# Fitting a minibinder to an actinomycete DUF3145 protein

The starting design is an 81-residue helical minibinder that lies across a mostly helical patch of its target, a DUF3145 domain-containing protein from Actinomycetes. All structures and outcomes here are computed, with the effect of each change inferred from a predicted complex rather than measured.

Target sequence: MQRRSTQGVVFVHACPKALCQHVDWALERVIGAPVSLSWAEQPAQHGAYRAEVAWTGATGTGAKLVAALKAWPMLRFEVTEEPSQGSDGERMMYVPGHGVFRAPMSANGDLMVSEQQLRHLAATSGSGESFRHGLDALLGAAWDDDLEVYRHAGDGAPISWLHQVV

Starting design: DKAIELLYKEAKEAYDKGNELTYYSLVALIAYLLGEEELFNFALDKTDYSEEYFLELIEKLYDDDGEISVDGVKEFIEKLQ

Modelled complex:
Amino acid sequence: MQRRSTQGVVFVHACPKALCQHVDWALERVIGAPVSLSWAEQPAQHGAYRAEVAWTGATGTGAKLVAALKAWPMLRFEVTEEPSQGSDGERMMYVPGHGVFRAPMSANGDLMVSEQQLRHLAATSGSGESFRHGLDALLGAAWDDDLEVYRHAGDGAPISWLHQVV
Amino acid sequence: DKAIELLYKEAKEAYDKGNELTYYSLVALIAYLLGEEELFNFALDKTDYSEEYFLELIEKLYDDDGEISVDGVKEFIEKLQ
């Protein structure tokens, strides 16, 4: 069976200095090619470092990158995977305290919510406030709210590359 | 310098081999040396060592001049199971 190829980006927004090389090792193991990131200080968090890297690999590599990095629960990071033929893209975010957010991503970079998710939310929400809270969760609002200061403090916003697909 | 380089090399080897006790012990040591308390506590919790015992191991890293030596690092690693 021929695996489909895709590409994406890893954004590490906050990483302790002791772990920077370890992140390189973990990414290299998953990508299967040497990784040596250009780590810079993260102004949003004293003593933390940030870096980014574009990757290529088989469809599903983005989830493997998340699994590798979440071994260190103090990290803040995002992983994107571009759509490939027969598969949606994926946007994944990790924030301490919230864990992993993941959702399908359209070619335009928009998060997608399935009709089944929406029907389940409507069926299980007892109030308008409960519904709005559940919708925010499906859209990753808590992760975006946490990460926003990190994204902008580094002078490079991951959101800008998402818009380039349009 | 050379002692620190050895620490990173040994951590890489433990990481590659899946030797979790050695790996997290070395991560805890490096986090301690860098003053990264949250990482230190996380990594130490992945080992069976108490903080008191682990700090005793760390004390043996230093030579008579208060420097971390290659020999001290080797002894530290040999003490890990």

The binder's first helix runs along a target helix, with Y8 against the target's Q21, K12 and Y15 on its W25, and Y15 and D16 engaging its R29. From the second helix, Y23 hydrogen-bonds to the target's H22, while I30 and L34 gather around its A18. In the following loop, E36 hydrogen-bonds to the backbone of the target's K17 and A18. The third helix lays L39 on the target's P16, L19 and M74, and F42 on its P73 and M74.

## Trial 1: K12M and Y15D

Compared with the starting design, K12M and Y15D together produce far looser predicted binding. Both sit in the first helix. M12 keeps the lysine's contact with the target's W25 and also reaches its Q21. D15 forms a salt bridge with the target's R29, but gives up the tyrosine's packing on W25 and R29 and its backbone hydrogen bond to R29. An exposed charge pair is probably poor compensation for a broad ring, although the two changes cannot be separated.

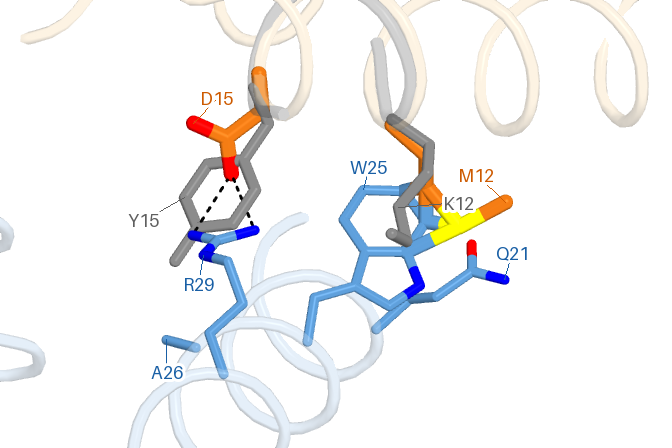
Y15D and K12M beside the target's Q21, W25, A26 and R29, with old side chains gray, new ones orange and target residues blue. Here and below, any dashes link polar atoms that lie close in one sampled model; the text counts only contacts that most of the models share.

## Trial 2: K12I and Y23H

The binder bearing K12I and Y23H is predicted to stick far less well than the starting design. I12 still rests on the target's W25 and now meets its H22. In the second helix, Y23 both packed against H22 and hydrogen-bonded to it, whereas the smaller, more polar H23 only grazes H22 and the target's W72. The binder's Y15 gains contact with H22 but loses its backbone bond to the target's R29. Thinner packing at position 23 is a plausible cause, though isoleucine may contribute.

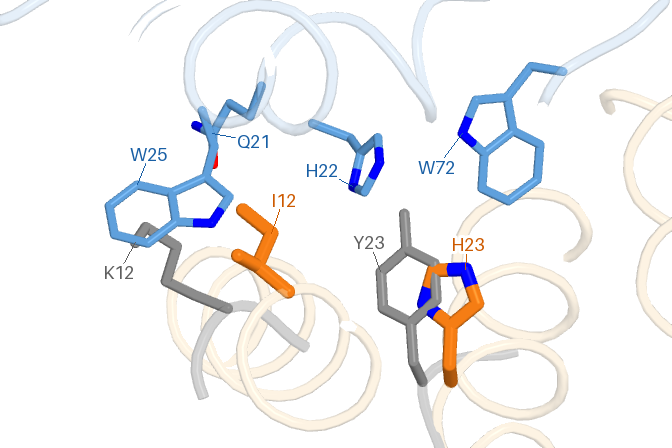
Y23H and K12I with the target's Q21, H22, W25 and W72.

## Trial 3: D16Q

The predicted affinity of the D16Q variant comes out about even with the starting design. The neutral glutamine gives up the first helix's salt bridge to the target's R29 and finds no lasting partner. The backbone bond from the binder's Y15 to R29 also goes. Neither link seems to count for much, perhaps because water competes well for these polar groups. D16 stays.

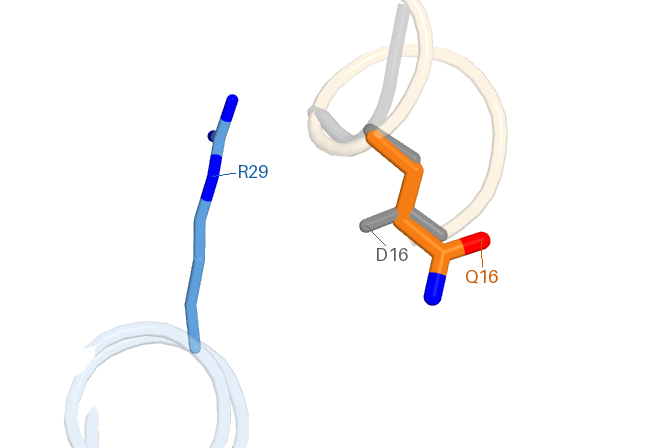
D16Q beside the target's R29.

## Trial 4: E36Y and E38N

E36Y and E38N give much looser computed binding than the starting design. In the binder's loop, Y36 still covers the target's P16, K17 and A18, but its hydrogen bonds go to the backbone of K17 and G47 instead of K17 and A18. Position 38, in the third helix, only brushes the target's M74 with either side chain. A carboxylate suits the free backbone NH groups at the start of a helix, so I suspect the loss of E36, though the pairing leaves that unproven.

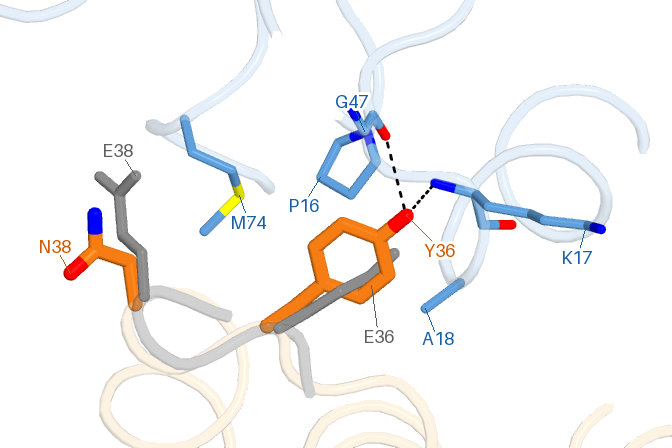
E36Y and E38N with the target's P16, K17, A18, G47 and M74.

## Trial 5: L34I

With L34I, the binder is expected to hold the target less well than the starting design does. Leucine in this second-helix position touches the target's K17 and A18, while isoleucine reaches only A18. The binder's nearby E36 also loses its packing on the target's P16 and K17 and its bond to the A18 backbone. Branching close to the main chain seems to shorten the reach and unsettle the loop.

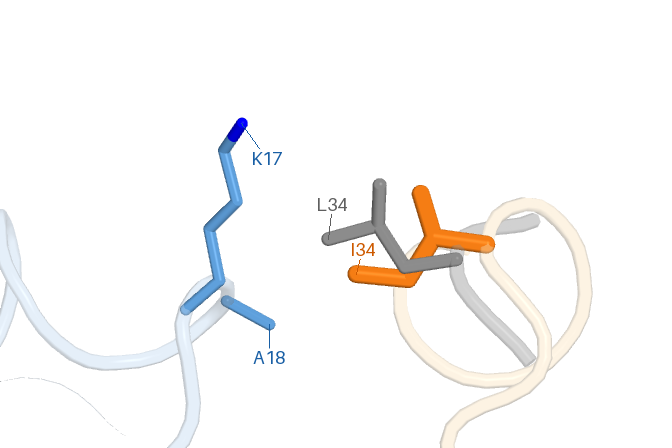
L34I next to the target's K17 and A18.

## Trial 6: A43S

Set against the starting design, A43S comes out level in predicted affinity. Neither alanine nor serine at this third-helix position keeps contact with the target, so the added hydroxyl has no partner there. The change is not kept.

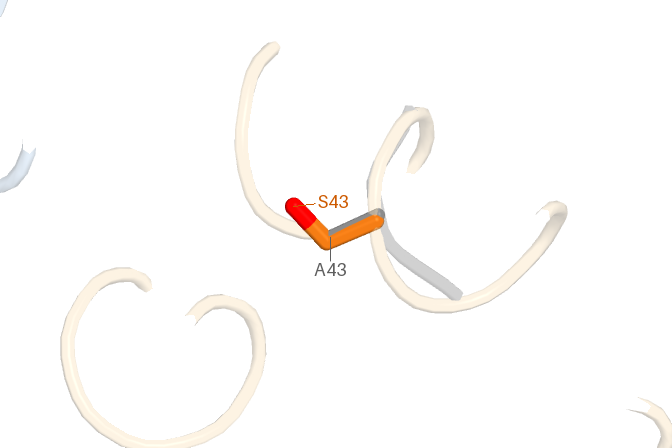
A43S, with no target residue close enough to be drawn.

## Trial 7: L34Y

L34Y produces tighter predicted binding than the starting design. Like leucine, tyrosine lies on the target's K17 and A18, and its flat ring may suit the lysine's aliphatic stem. Elsewhere, the binder's Y8 gains a hydrogen bond to the A18 backbone, while its E36 stops packing on A18. These modest shifts do not settle where the gain comes from. The variant becomes the best design so far, and Y34 is carried forward.

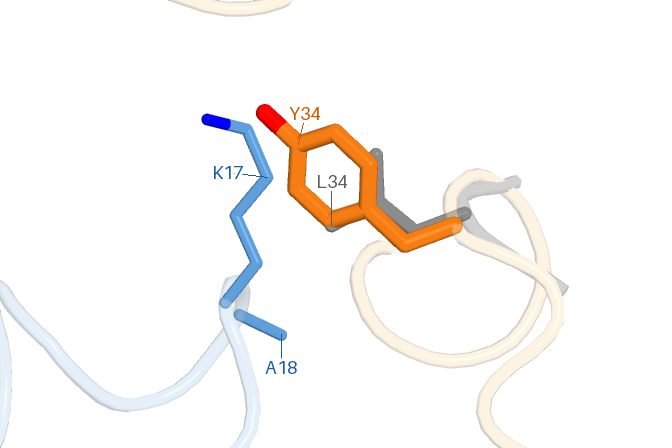
L34Y next to the target's K17 and A18.

## Trial 8: Y23F and I30L

The binder bearing Y23F and I30L is predicted to stick about as well as the best design so far. Without the hydroxyl, F23 cannot hydrogen-bond to the target's H22, but it still packs there and adds the target's W72, as do the binder's Y24 and V27. Further along the second helix, L30 hardly reaches the target's A18, where isoleucine sat snugly, and the binder's Y8 loses its bond to A18. Gains and losses may cancel, or all may be minor. The pair is set aside.

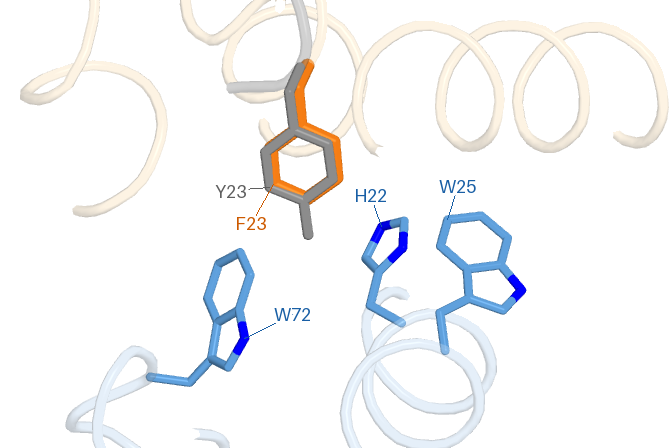
Y23F with the target's H22, W25 and W72.

## Trial 9: A11M and Y23F

In predicted affinity, the variant with A11M and Y23F comes out ahead of the best design so far. Alanine in the first helix already touches the target's W25, and methionine offers that indole a longer, flexible, nonpolar surface. F23 again trades its hydrogen bond to the target's H22 for packing on both H22 and W72. The binder's Y24 and V27 join it on W72, and its Y15 gains contact with H22.

The likely benefit is fuller burial of the target's aromatic side chains, but neither change is tested alone, so the credit belongs to the pair. Both are carried forward alongside Y34.

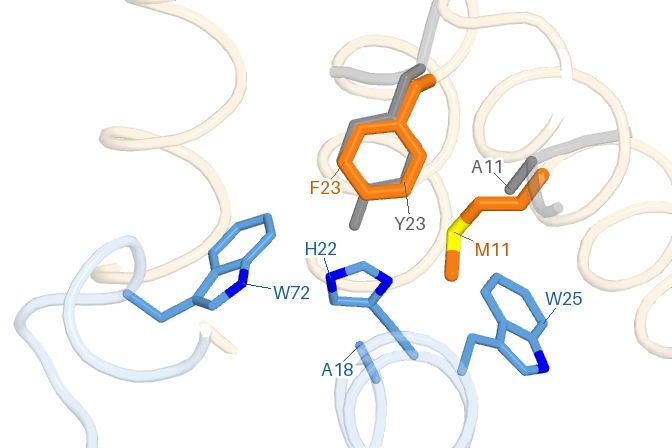
Y23F and A11M with the target's A18, H22, W25 and W72.

## Trial 10: Y15W

Compared with the best design so far, Y15W gives equivalent modelled binding. The indole keeps the tyrosine's contacts with the target's H22, W25 and R29 and extends to its A26, but the hydrogen bonds to R29 disappear. Taken with trial 1, this suggests that a broad aromatic face matters more here than polar links to the arginine. Y15 is retained.

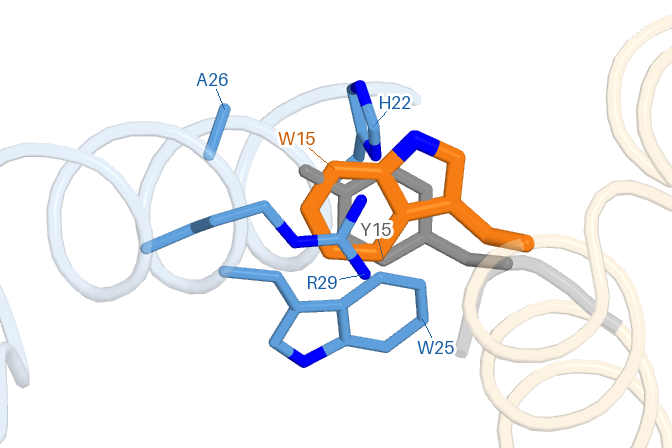
Y15W against the target's H22, W25, A26 and R29.

## Trial 11: Y34L

With Y34L, which restores the original leucine, the binder is expected to stick as well as the best design so far. Leucine still covers the target's K17 and A18, though the binder's Y8 loses its bond to the A18 backbone. Tyrosine's advantage in trial 7 thus does not show once M11 and F23 are present, and the contacts do not say why. Y34 stays.

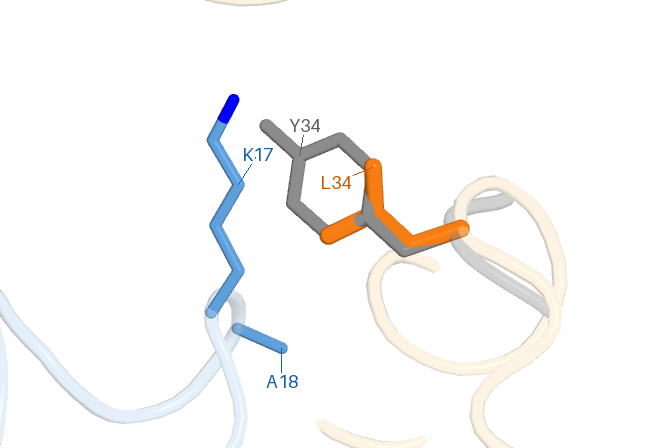
Y34L next to the target's K17 and A18.

## Trial 12: E36Y and L39V

The predicted affinity of the variant with E36Y and L39V falls far behind the best design so far. No reliable bound arrangement emerges, so only the old contacts can guide us. E36 held the backbone of the target's K17 and A18, and L39 nestled among its P16, L19, W72 and M74. Tyrosine lacks the carboxylate, and the shorter valine may underfill that nonpolar patch. Either could be responsible.

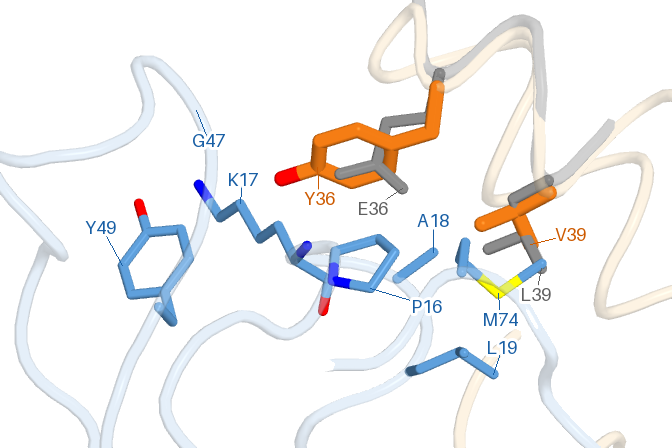
E36Y and L39V, laid onto the earlier design's pose, with the target's P16, K17, A18, L19, G47, Y49 and M74.

## Trial 13: F23L and E36P

F23L and E36P together produce far looser predicted binding than the best design so far, and the variant cannot be placed on the target with confidence. Leucine removes the ring that lay on the target's H22 and W72. Proline stiffens the binder's loop and has no side-chain group to accept bonds from the target's K17 and A18 backbone. Every variant lacking E36 has fared much worse, which points to that residue, but each also carries a second change.

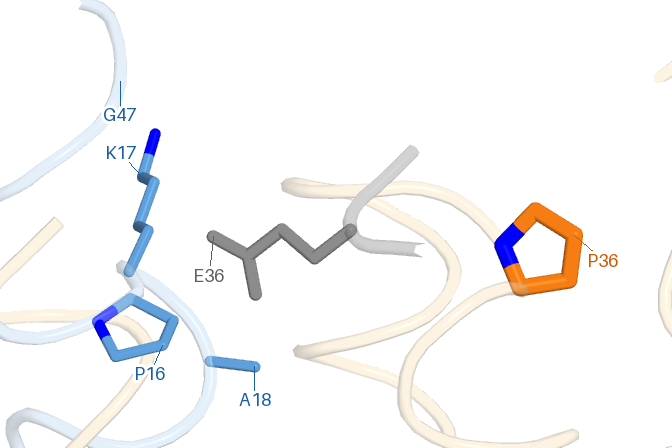
E36P, laid onto the earlier design's pose, with the target's P16, K17, A18 and G47.

## Trial 14: I30L

The binder bearing I30L alone is predicted to stick about as well as the best design so far. As in trial 8, leucine makes only glancing contact with the target's A18, and the binder's Y8 loses its bond to that residue. Close packing here and the Y8 bond both appear dispensable. I30 stays.

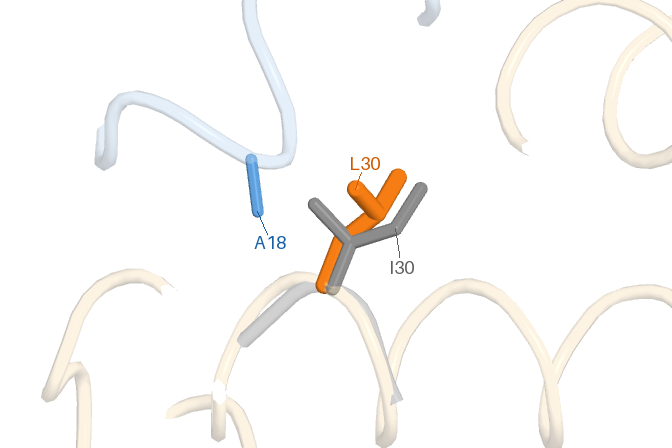
I30L beside the target's A18.

## Trial 15: E38H

The computed affinity of the E38H variant comes out even with the best design so far. Histidine rests on the target's M74, as glutamate does in this design, so the negative charge seems unimportant at this spot on the third helix. The change is not kept.

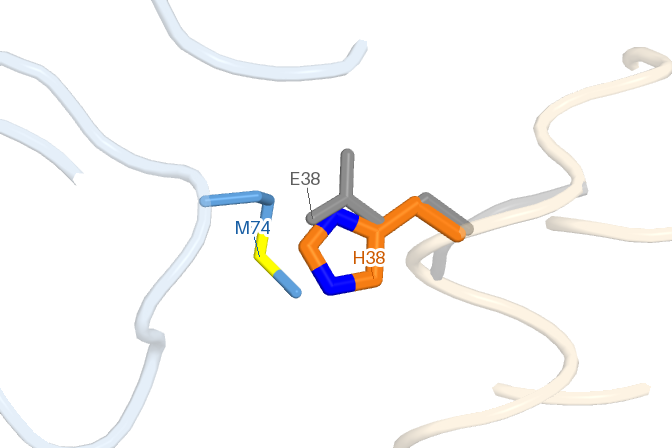
E38H beside the target's M74.

## What the target wants from a binder

The best design overall is the one from trial 9, carrying A11M, Y23F and L34Y. It is predicted to bind far better than the starting design, with a confidently modelled interface.

Final design: DKAIELLYKEMKEAYDKGNELTFYSLVALIAYLYGEEELFNFALDKTDYSEEYFLELIEKLYDDDGEISVDGVKEFIEKLQ

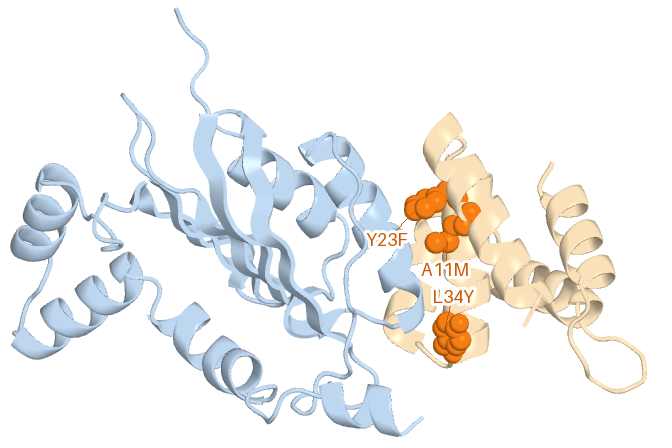
The final complex, with the target pale blue, the binder pale orange and the side chains that differ from the start as orange spheres.

The predictions favor broad nonpolar cover over the target's H22, W25 and W72. On the binder, that means tyrosine or tryptophan at 15 and the pairing of M11 with F23, supported by Y24 and V27. They favor keeping K12 on the target's W25, and L39 and F42 against the patch around its M74, although none of these is tested alone. The polar contact most worth preserving appears to be the binder's E36 on the backbone of the target's K17 and A18, with tyrosine or leucine at 34 beside it.

Binder positions 16, 30, 38 and 43 tolerate the substitutions tried. The predictions disfavor isoleucine at 34 and, with the caution due to paired changes, replacing E36, putting aspartate at 15, or shrinking the side chains at 23 and 39 below phenylalanine and leucine.